# Designing an antibody Fv against an S1 motif domain-containing protein

The target is an S1 motif domain-containing protein from Actinomycetes: MSEQTLAAGDVITATVTKAVPFGVLVECAGVPGLVRGMAADPGVELRVRVVEYDAAQQRFSATRE

The starting Fv, numbered sequentially along each chain: VH: QVQLQESGPGLVEPSGTLSLTCAVSGGSVSGWYFLTWVRQTPGTGLEWIGEILSDIGANYNPSLKSRVTISVDKSKNQFSLKLSSVIAADTAAYYCARAKSISSYFAYWGQGTLVTVSS VL: DIQMTQSPSSLSASVGDRVSITCRASQNIKKSLNWYQQKPGKAPKLLINAASKLQSGVPSRVSGSGSGTDFTLTISSLQSEDFATYYCQQDFGFLITFGQGTKVEIK

Here is the predicted structure of the unmutated complex.
């Protein structure tokens, strides 16, 4: 179910998959993303605003809502 | 099907640099999958050395951080481990591994290569 | 560091036995717990991720359960190919850590 296209400004619910020193890695409907500069445990659901979607790499960046 | 294979010298002198390469086939080192090194001794078990996510960054075991570098060679579809200033305790079997998602559970493993640190 | 402690360190069992291996984390890791099987001279083989998600090709007699700090790998009817060493591994934090292993030997 990963045919959905994300766009900058979208507000979505993403699940944290891994904490890293530079933020958290998340996933929304199979599309991976990065939320920089925050900490959260794996499994936590976050409301995030998409900053950029990279269609070529099928990944996004986001910030907390 | 993703396959991983370690290569490099099996013998390293004390205080030298351990240098290993993992060749990847059936997948790309540029993808968003953690590329990982793990080592193992019969007495101490499995120890995670570190991981790299292509153009994002690397993440290292704090006990090794000052001596370890993991890097990616996109043109050869390989990633590597360098461990400097080696000591006898660095003698181990070294494995490269990869997750199949943006997490650190390792679905794909190389066969492993023994590296001995001896004078 | 999140320490992972397995119990028992070894066990002896016969084909057909039900065996359970436990793994305890030093802090709450939710469901971020993975299980591997390793045979001598071979790389570890992933059996289970996220505490209970069985990997493709792993027989249904293998199951995982638990959350938080206490996790169990169960083999409901041991077969000859199940004699191996089993490791748990957490991927909750930055530092990835493994349990010390549980060797399952033939009685």

All structures and changes in binding described here are computed predictions, not measurements.

## 1. Light-chain p.Asp91Glu

Problem: Light-chain Asp91, in CDR-L3, only grazes the target's Pro42. What does the longer acid of p.Asp91Glu do?

Solution: It is predicted to be tolerated, without gain, so the starting design remains the parent. Glu91 also just skims Pro42, and light-chain Phe94 loses contact with target Ala19. The extra length apparently finds no partner.

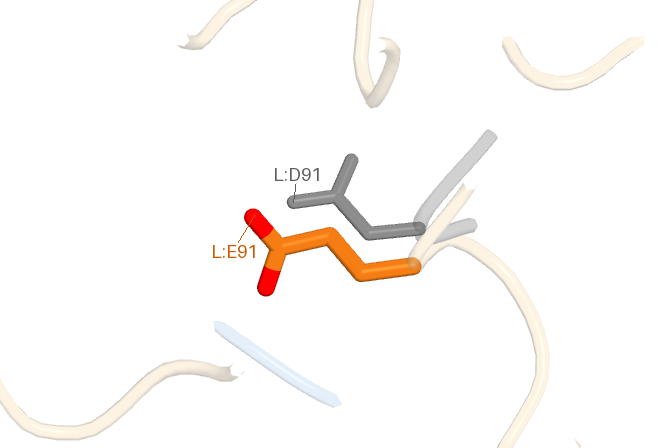
Light-chain p.Asp91Glu, with the old side chain gray and the new one orange; no target residue, otherwise blue, is close enough to be drawn. Dashes in these pictures mark polar contacts in a single prediction; the text counts only contacts that most of the models share.

## 2. Heavy-chain p.Phe34Tyr/p.Ser103Tyr

Problem: Heavy-chain Phe34, in CDR-H1, rests against target Lys18, Val20 and Leu25, while Ser103, in CDR-H3, brushes Thr17. How does p.Phe34Tyr/p.Ser103Tyr fare?

Solution: The pair is predicted to weaken binding and is dropped. The candidate cannot be placed reliably on the target. A hydroxyl in a nonpolar contact or extra bulk near Thr17 could be responsible.

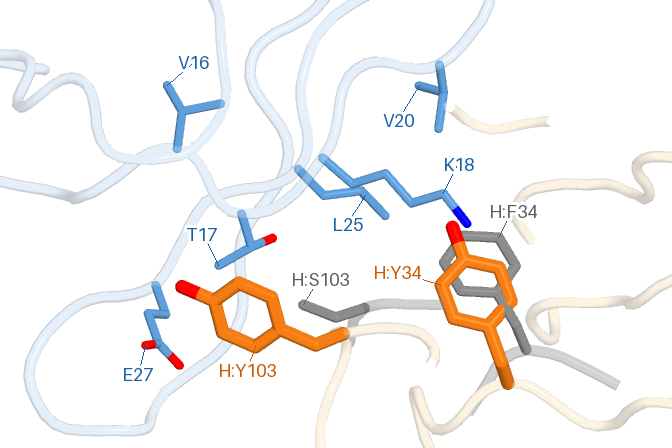
Heavy-chain p.Phe34Tyr/p.Ser103Tyr with target Val16, Thr17, Lys18, Val20, Leu25 and Glu27.

## 3. Heavy-chain p.Asp55Arg/p.Asn59Ser

Problem: In heavy-chain CDR-H2, Asp55 forms a salt bridge with target Arg59, and Asn59 lies against target Pro21. What follows from p.Asp55Arg/p.Asn59Ser?

Solution: Predicted affinity is about the same, and the parent stays. Arg55 makes no lasting target contact, while Ser59 still meets Pro21. The salt bridge seems dispensable, unless the serine offsets its loss.

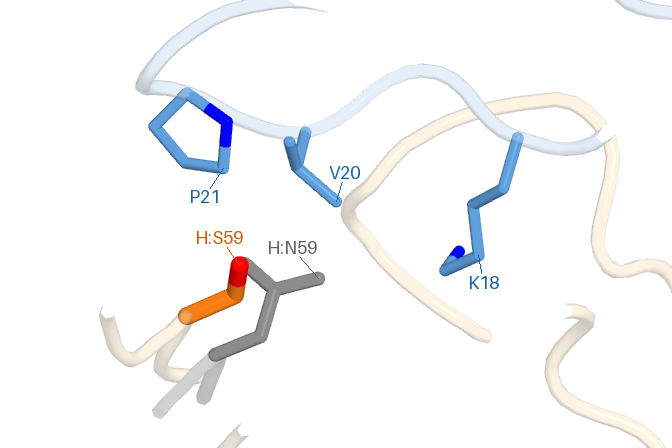
Heavy-chain p.Asn59Ser with target Lys18, Val20 and Pro21.

## 4. Heavy-chain p.Ile102Val/p.Ser104Arg

Problem: In heavy-chain CDR-H3, Ile102 sits on target Leu25 and Pro32, and Ser104 hydrogen-bonds to Lys18. What is the effect of p.Ile102Val/p.Ser104Arg?

Solution: The modelled interface deteriorates, and the pair is set aside. No dependable pose emerges. Arginine would bring bulk and positive charge beside Lys18, but this candidate alone cannot separate the changes.

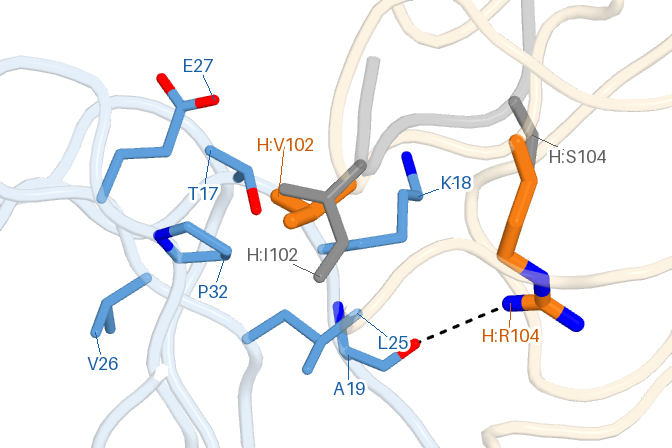
Heavy-chain p.Ile102Val/p.Ser104Arg with target Thr17, Lys18, Ala19, Leu25, Val26, Glu27 and Pro32.

## 5. Heavy-chain p.Ile102Val

Problem: What does heavy-chain p.Ile102Val do alone, shortening the side chain that lies on target Leu25 and Pro32?

Solution: It is predicted to strengthen binding, and this candidate becomes the parent. Val102 keeps those contacts, adds target Thr17 and Glu27, and makes a backbone hydrogen bond to Thr17. Losing a carbon probably lets the loop settle closer to the target's strands. This also implicates p.Ser104Arg in the previous result.

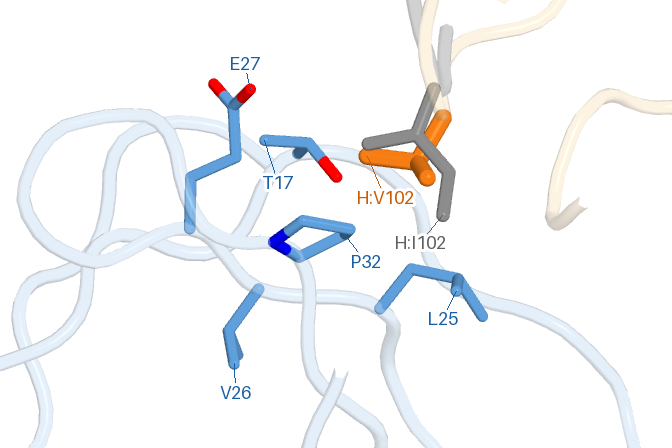
Heavy-chain p.Ile102Val with target Thr17, Leu25, Val26, Glu27 and Pro32.

## 6. Light-chain p.Ser32Gly

Problem: Light-chain Ser32, in CDR-L1, scarcely reaches Pro42 on a target loop. What happens when p.Ser32Gly removes its side chain?

Solution: Predicted affinity is lower, so the parent is kept. The binder's placement becomes uncertain. Glycine may leave a gap or loosen the CDR.

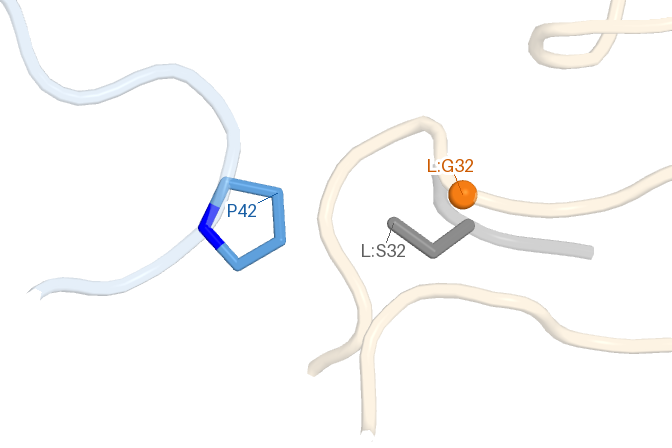
Light-chain p.Ser32Gly with target Pro42.

## 7. Heavy-chain p.Glu51Asp

Problem: Heavy-chain Glu51, in CDR-H2, forms a salt bridge with target Lys18. How does the shorter acid of p.Glu51Asp compare?

Solution: It is predicted to be severely damaging and is discarded. The model finds no convincing complex. Since the charge is unchanged, reach is the likely issue: aspartate may fall short of the lysine.

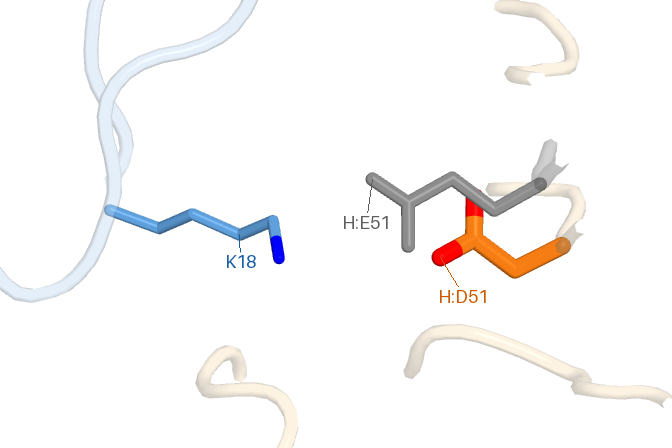
Heavy-chain p.Glu51Asp with target Lys18.

## 8. Light-chain p.Ser32Ala

Problem: Light-chain Ser32 has only a glancing contact with target Pro42. What does the methyl group of p.Ser32Ala offer?

Solution: The change is predicted to weaken binding and is not kept. The pose is again unreliable. Alanine may give up serine's local interactions while being too small to replace them with packing.

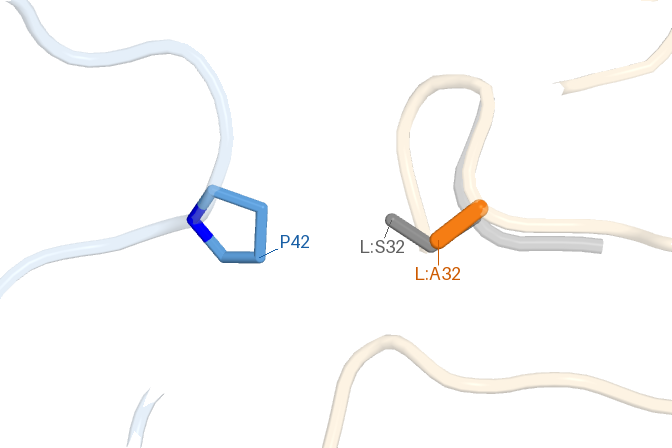
Light-chain p.Ser32Ala with target Pro42.

## 9. Light-chain p.Phe94His

Problem: Light-chain Phe94, in CDR-L3, covers target Ala19, Val20 and Pro21. How does the smaller, polar ring of p.Phe94His fare?

Solution: The modelled interface deteriorates, and the parent stands. No binding arrangement is well supported. This nonpolar patch probably offers little to histidine's ring nitrogens.

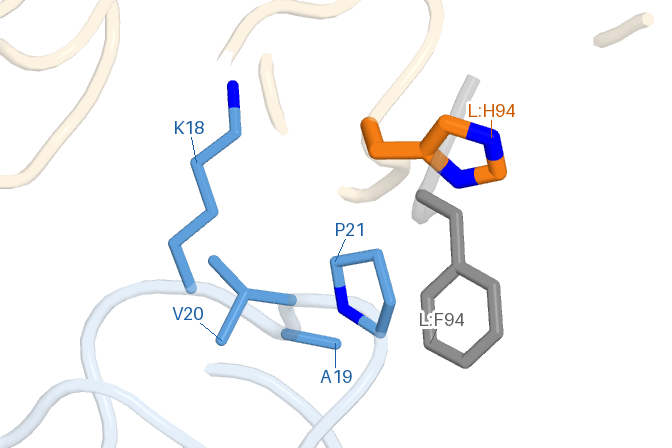
Light-chain p.Phe94His with target Lys18, Ala19, Val20 and Pro21.

## 10. Light-chain p.Phe92Leu

Problem: Light-chain Phe92, also in CDR-L3, leans on target Asp41 and Pro42. What comes of the aliphatic replacement p.Phe92Leu?

Solution: Predicted affinity is lower, so Phe92 stays. The candidate has no trustworthy pose. Aromatic faces stack well on proline, an interaction leucine may not reproduce.

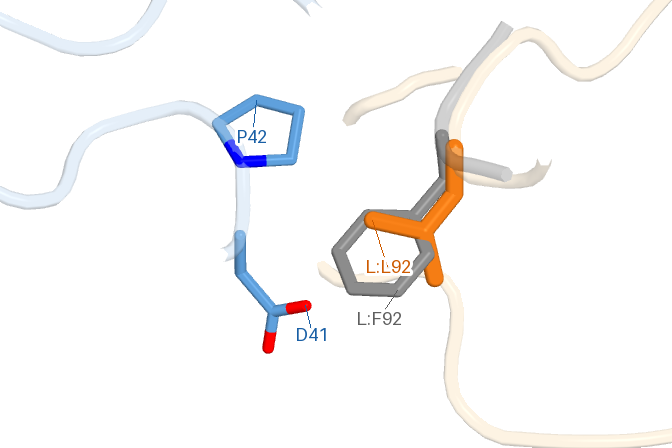
Light-chain p.Phe92Leu with target Asp41 and Pro42.

## 11. Light-chain p.Phe94Tyr

Problem: What happens when light-chain p.Phe94Tyr adds a hydroxyl to the ring lying over target Ala19, Val20 and Pro21?

Solution: It is predicted to be damaging and is dropped. Tyr94 keeps Val20 and Pro21 but loses Ala19, and heavy-chain Ser103 loses a hydrogen bond to the target's Thr17 backbone. As with histidine, polarity seems ill suited here.

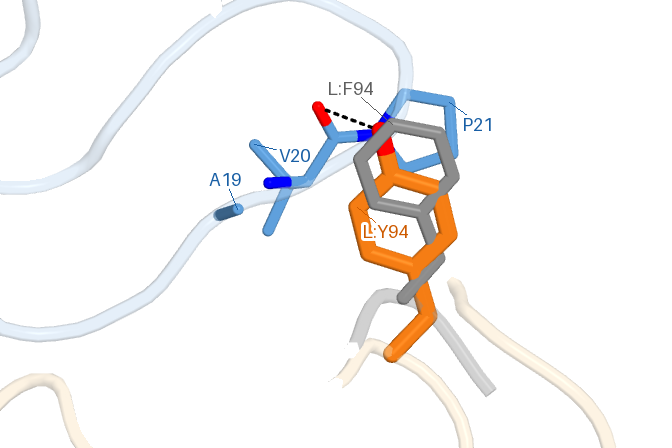
Light-chain p.Phe94Tyr with target Ala19, Val20 and Pro21.

## 12. Heavy-chain p.Ile56Glu/light-chain p.Phe94Ile

Problem: Heavy-chain Ile56, in CDR-H2, touches target Phe22, and light-chain Phe94 covers Ala19, Val20 and Pro21. What does p.Ile56Glu/p.Phe94Ile do?

Solution: The modelled interface improves greatly, making this the new parent. Glu56 lies against target Leu34 and engages Arg36 through a salt bridge and a backbone hydrogen bond. Ile94 preserves the phenylalanine's contacts. The new charge pair is a plausible explanation, but neither change is tested alone.

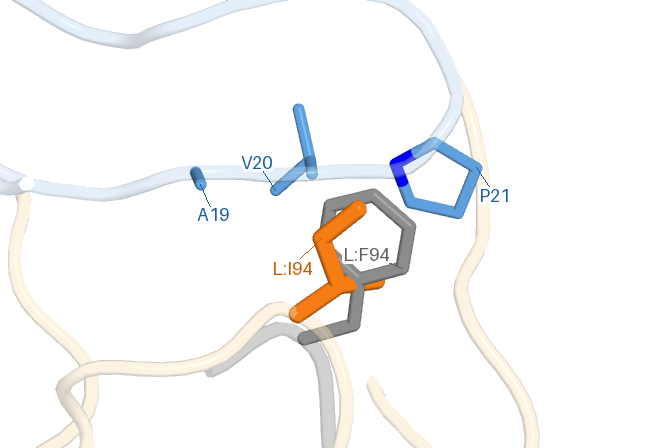
Light-chain p.Phe94Ile with target Ala19, Val20 and Pro21.

## 13. Heavy-chain p.Ser30Trp/light-chain p.Ile94Leu

Problem: Heavy-chain Ser30, in CDR-H1, makes a backbone hydrogen bond to target Arg59, and light-chain Ile94 sits on Ala19, Val20 and Pro21. How does p.Ser30Trp/p.Ile94Leu fare?

Solution: Predicted affinity is far lower, and both changes are discarded. The complex cannot be modelled with confidence. Tryptophan may crowd Arg59, or leucine's different branching may fit poorly.

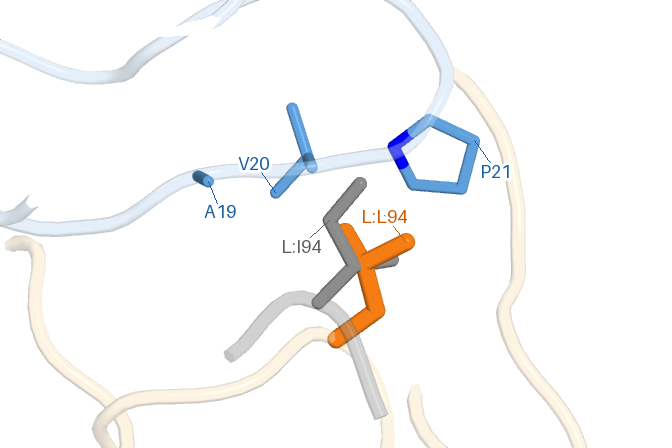
Light-chain p.Ile94Leu with target Ala19, Val20 and Pro21.

## 14. Light-chain p.Ser32Leu

Problem: Light-chain Ser32 still makes only faint contact with target Pro42. What is the effect of the larger p.Ser32Leu?

Solution: It is predicted to be advantageous and is carried into the parent. Leu32 packs against Pro42, probably bridging a gap that glycine and alanine cannot. The gain comes although heavy-chain Ser103 loses its hydrogen bond to the target's Thr17 backbone and Ser104 stops packing against Lys18.

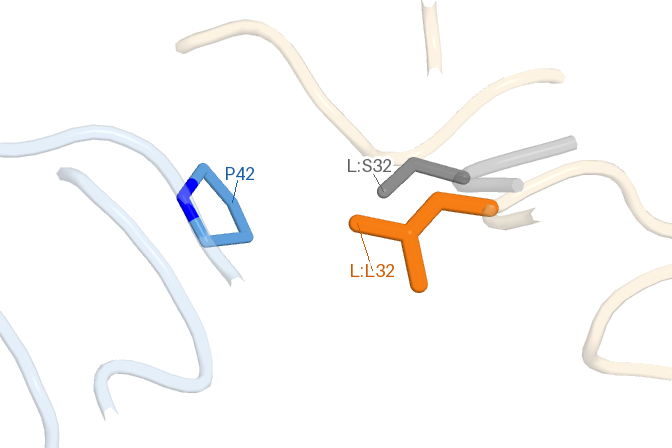
Light-chain p.Ser32Leu with target Pro42.

## 15. Heavy-chain p.Glu56Leu/p.Asn59Gln

Problem: Heavy-chain Glu56 engages target Leu34 and Arg36, while Asn59 meets Pro21. What follows from p.Glu56Leu/p.Asn59Gln?

Solution: The pair is predicted to weaken binding sharply, so the parent stays. Leu56 contacts target Phe22 instead, and Gln59 finds no stable partner. Heavy-chain Ser103 gains a hydrogen bond to target Glu27, but heavy-chain Ser30, heavy-chain Phe34 and light-chain Ile94 lose target Arg59, Val20 and Ala19, respectively. Losing the Arg36 salt bridge probably matters, though the glutamine may contribute.

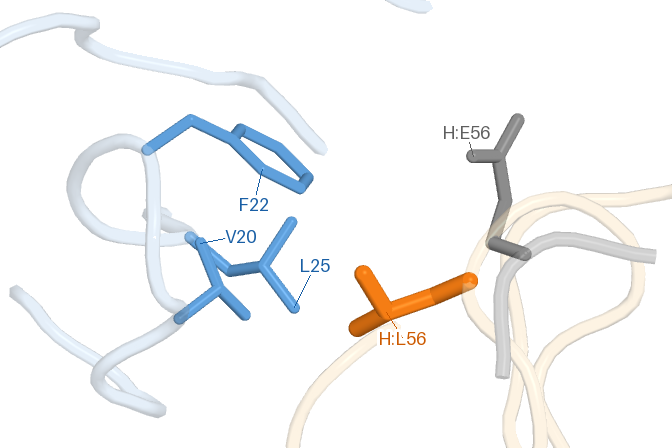
Heavy-chain p.Glu56Leu, with the old binder laid onto the new pose, beside target Val20, Phe22 and Leu25.

## 16. Heavy-chain p.Leu53Ile

Problem: Heavy-chain Leu53, in CDR-H2, rests on target Leu25. How does the isomer introduced by p.Leu53Ile compare?

Solution: The modelled interface deteriorates, and Leu53 is retained. Ile53 keeps Leu25 and also touches target Phe22, so the contacts do not explain the decline.

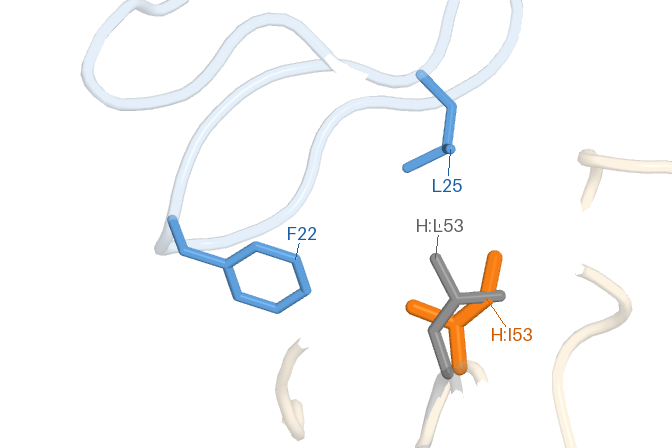
Heavy-chain p.Leu53Ile with target Phe22 and Leu25.

## The final design and what the target favors

The best design is candidate 14, carrying heavy-chain p.Ile56Glu/p.Ile102Val and light-chain p.Ser32Leu/p.Phe94Ile. Its interface is confidently modelled, and its predicted affinity is far higher than at the start.

The final sequence: VH: QVQLQESGPGLVEPSGTLSLTCAVSGGSVSGWYFLTWVRQTPGTGLEWIGEILSDEGANYNPSLKSRVTISVDKSKNQFSLKLSSVIAADTAAYYCARAKSVSSYFAYWGQGTLVTVSS VL: DIQMTQSPSSLSASVGDRVSITCRASQNIKKLLNWYQQKPGKAPKLLINAASKLQSGVPSRVSGSGSGTDFTLTISSLQSEDFATYYCQQDFGILITFGQGTKVEIK

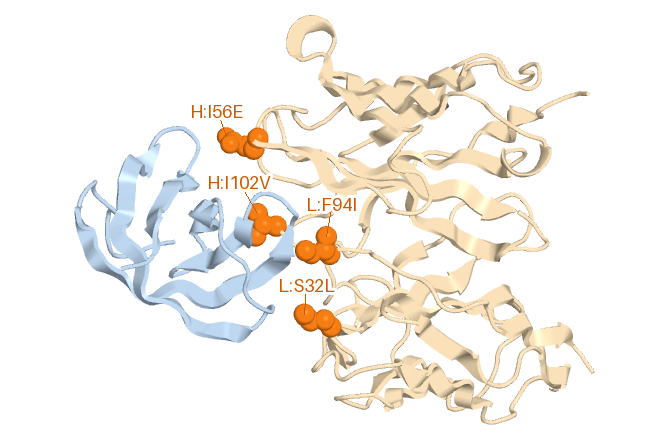
The whole final complex, with the target pale blue, the binder pale orange and side chains that differ from the start as orange spheres.

The predictions favor acids that reach the target's basic residues: heavy-chain Glu51 for Lys18 and, on evidence from paired changes, heavy-chain Glu56 for Arg36. Small heavy-chain Ser104 also hydrogen-bonds to Lys18.

Across the target's strands, they favor closely fitted nonpolar side chains: heavy-chain Val102 by Thr17, Leu25 and Pro32, and heavy-chain Leu53 on Leu25. Heavy-chain Phe34 covers Lys18, Val20 and Leu25, while heavy-chain Trp32, never varied, covers Pro32, Gly33, Leu34 and Arg59. The target's Ala19 to Pro21 patch suits a hydrophobe such as light-chain Ile94, and its Pro42 loop suits light-chain Leu32 and aromatic Phe92.

The predictions argue against shortening heavy-chain Glu51, placing arginine beside target Lys18, putting polar rings at light-chain position 94 or shrinking light-chain position 32. Even swaps between similar hydrophobes need checking, because shape appears to matter alongside chemistry.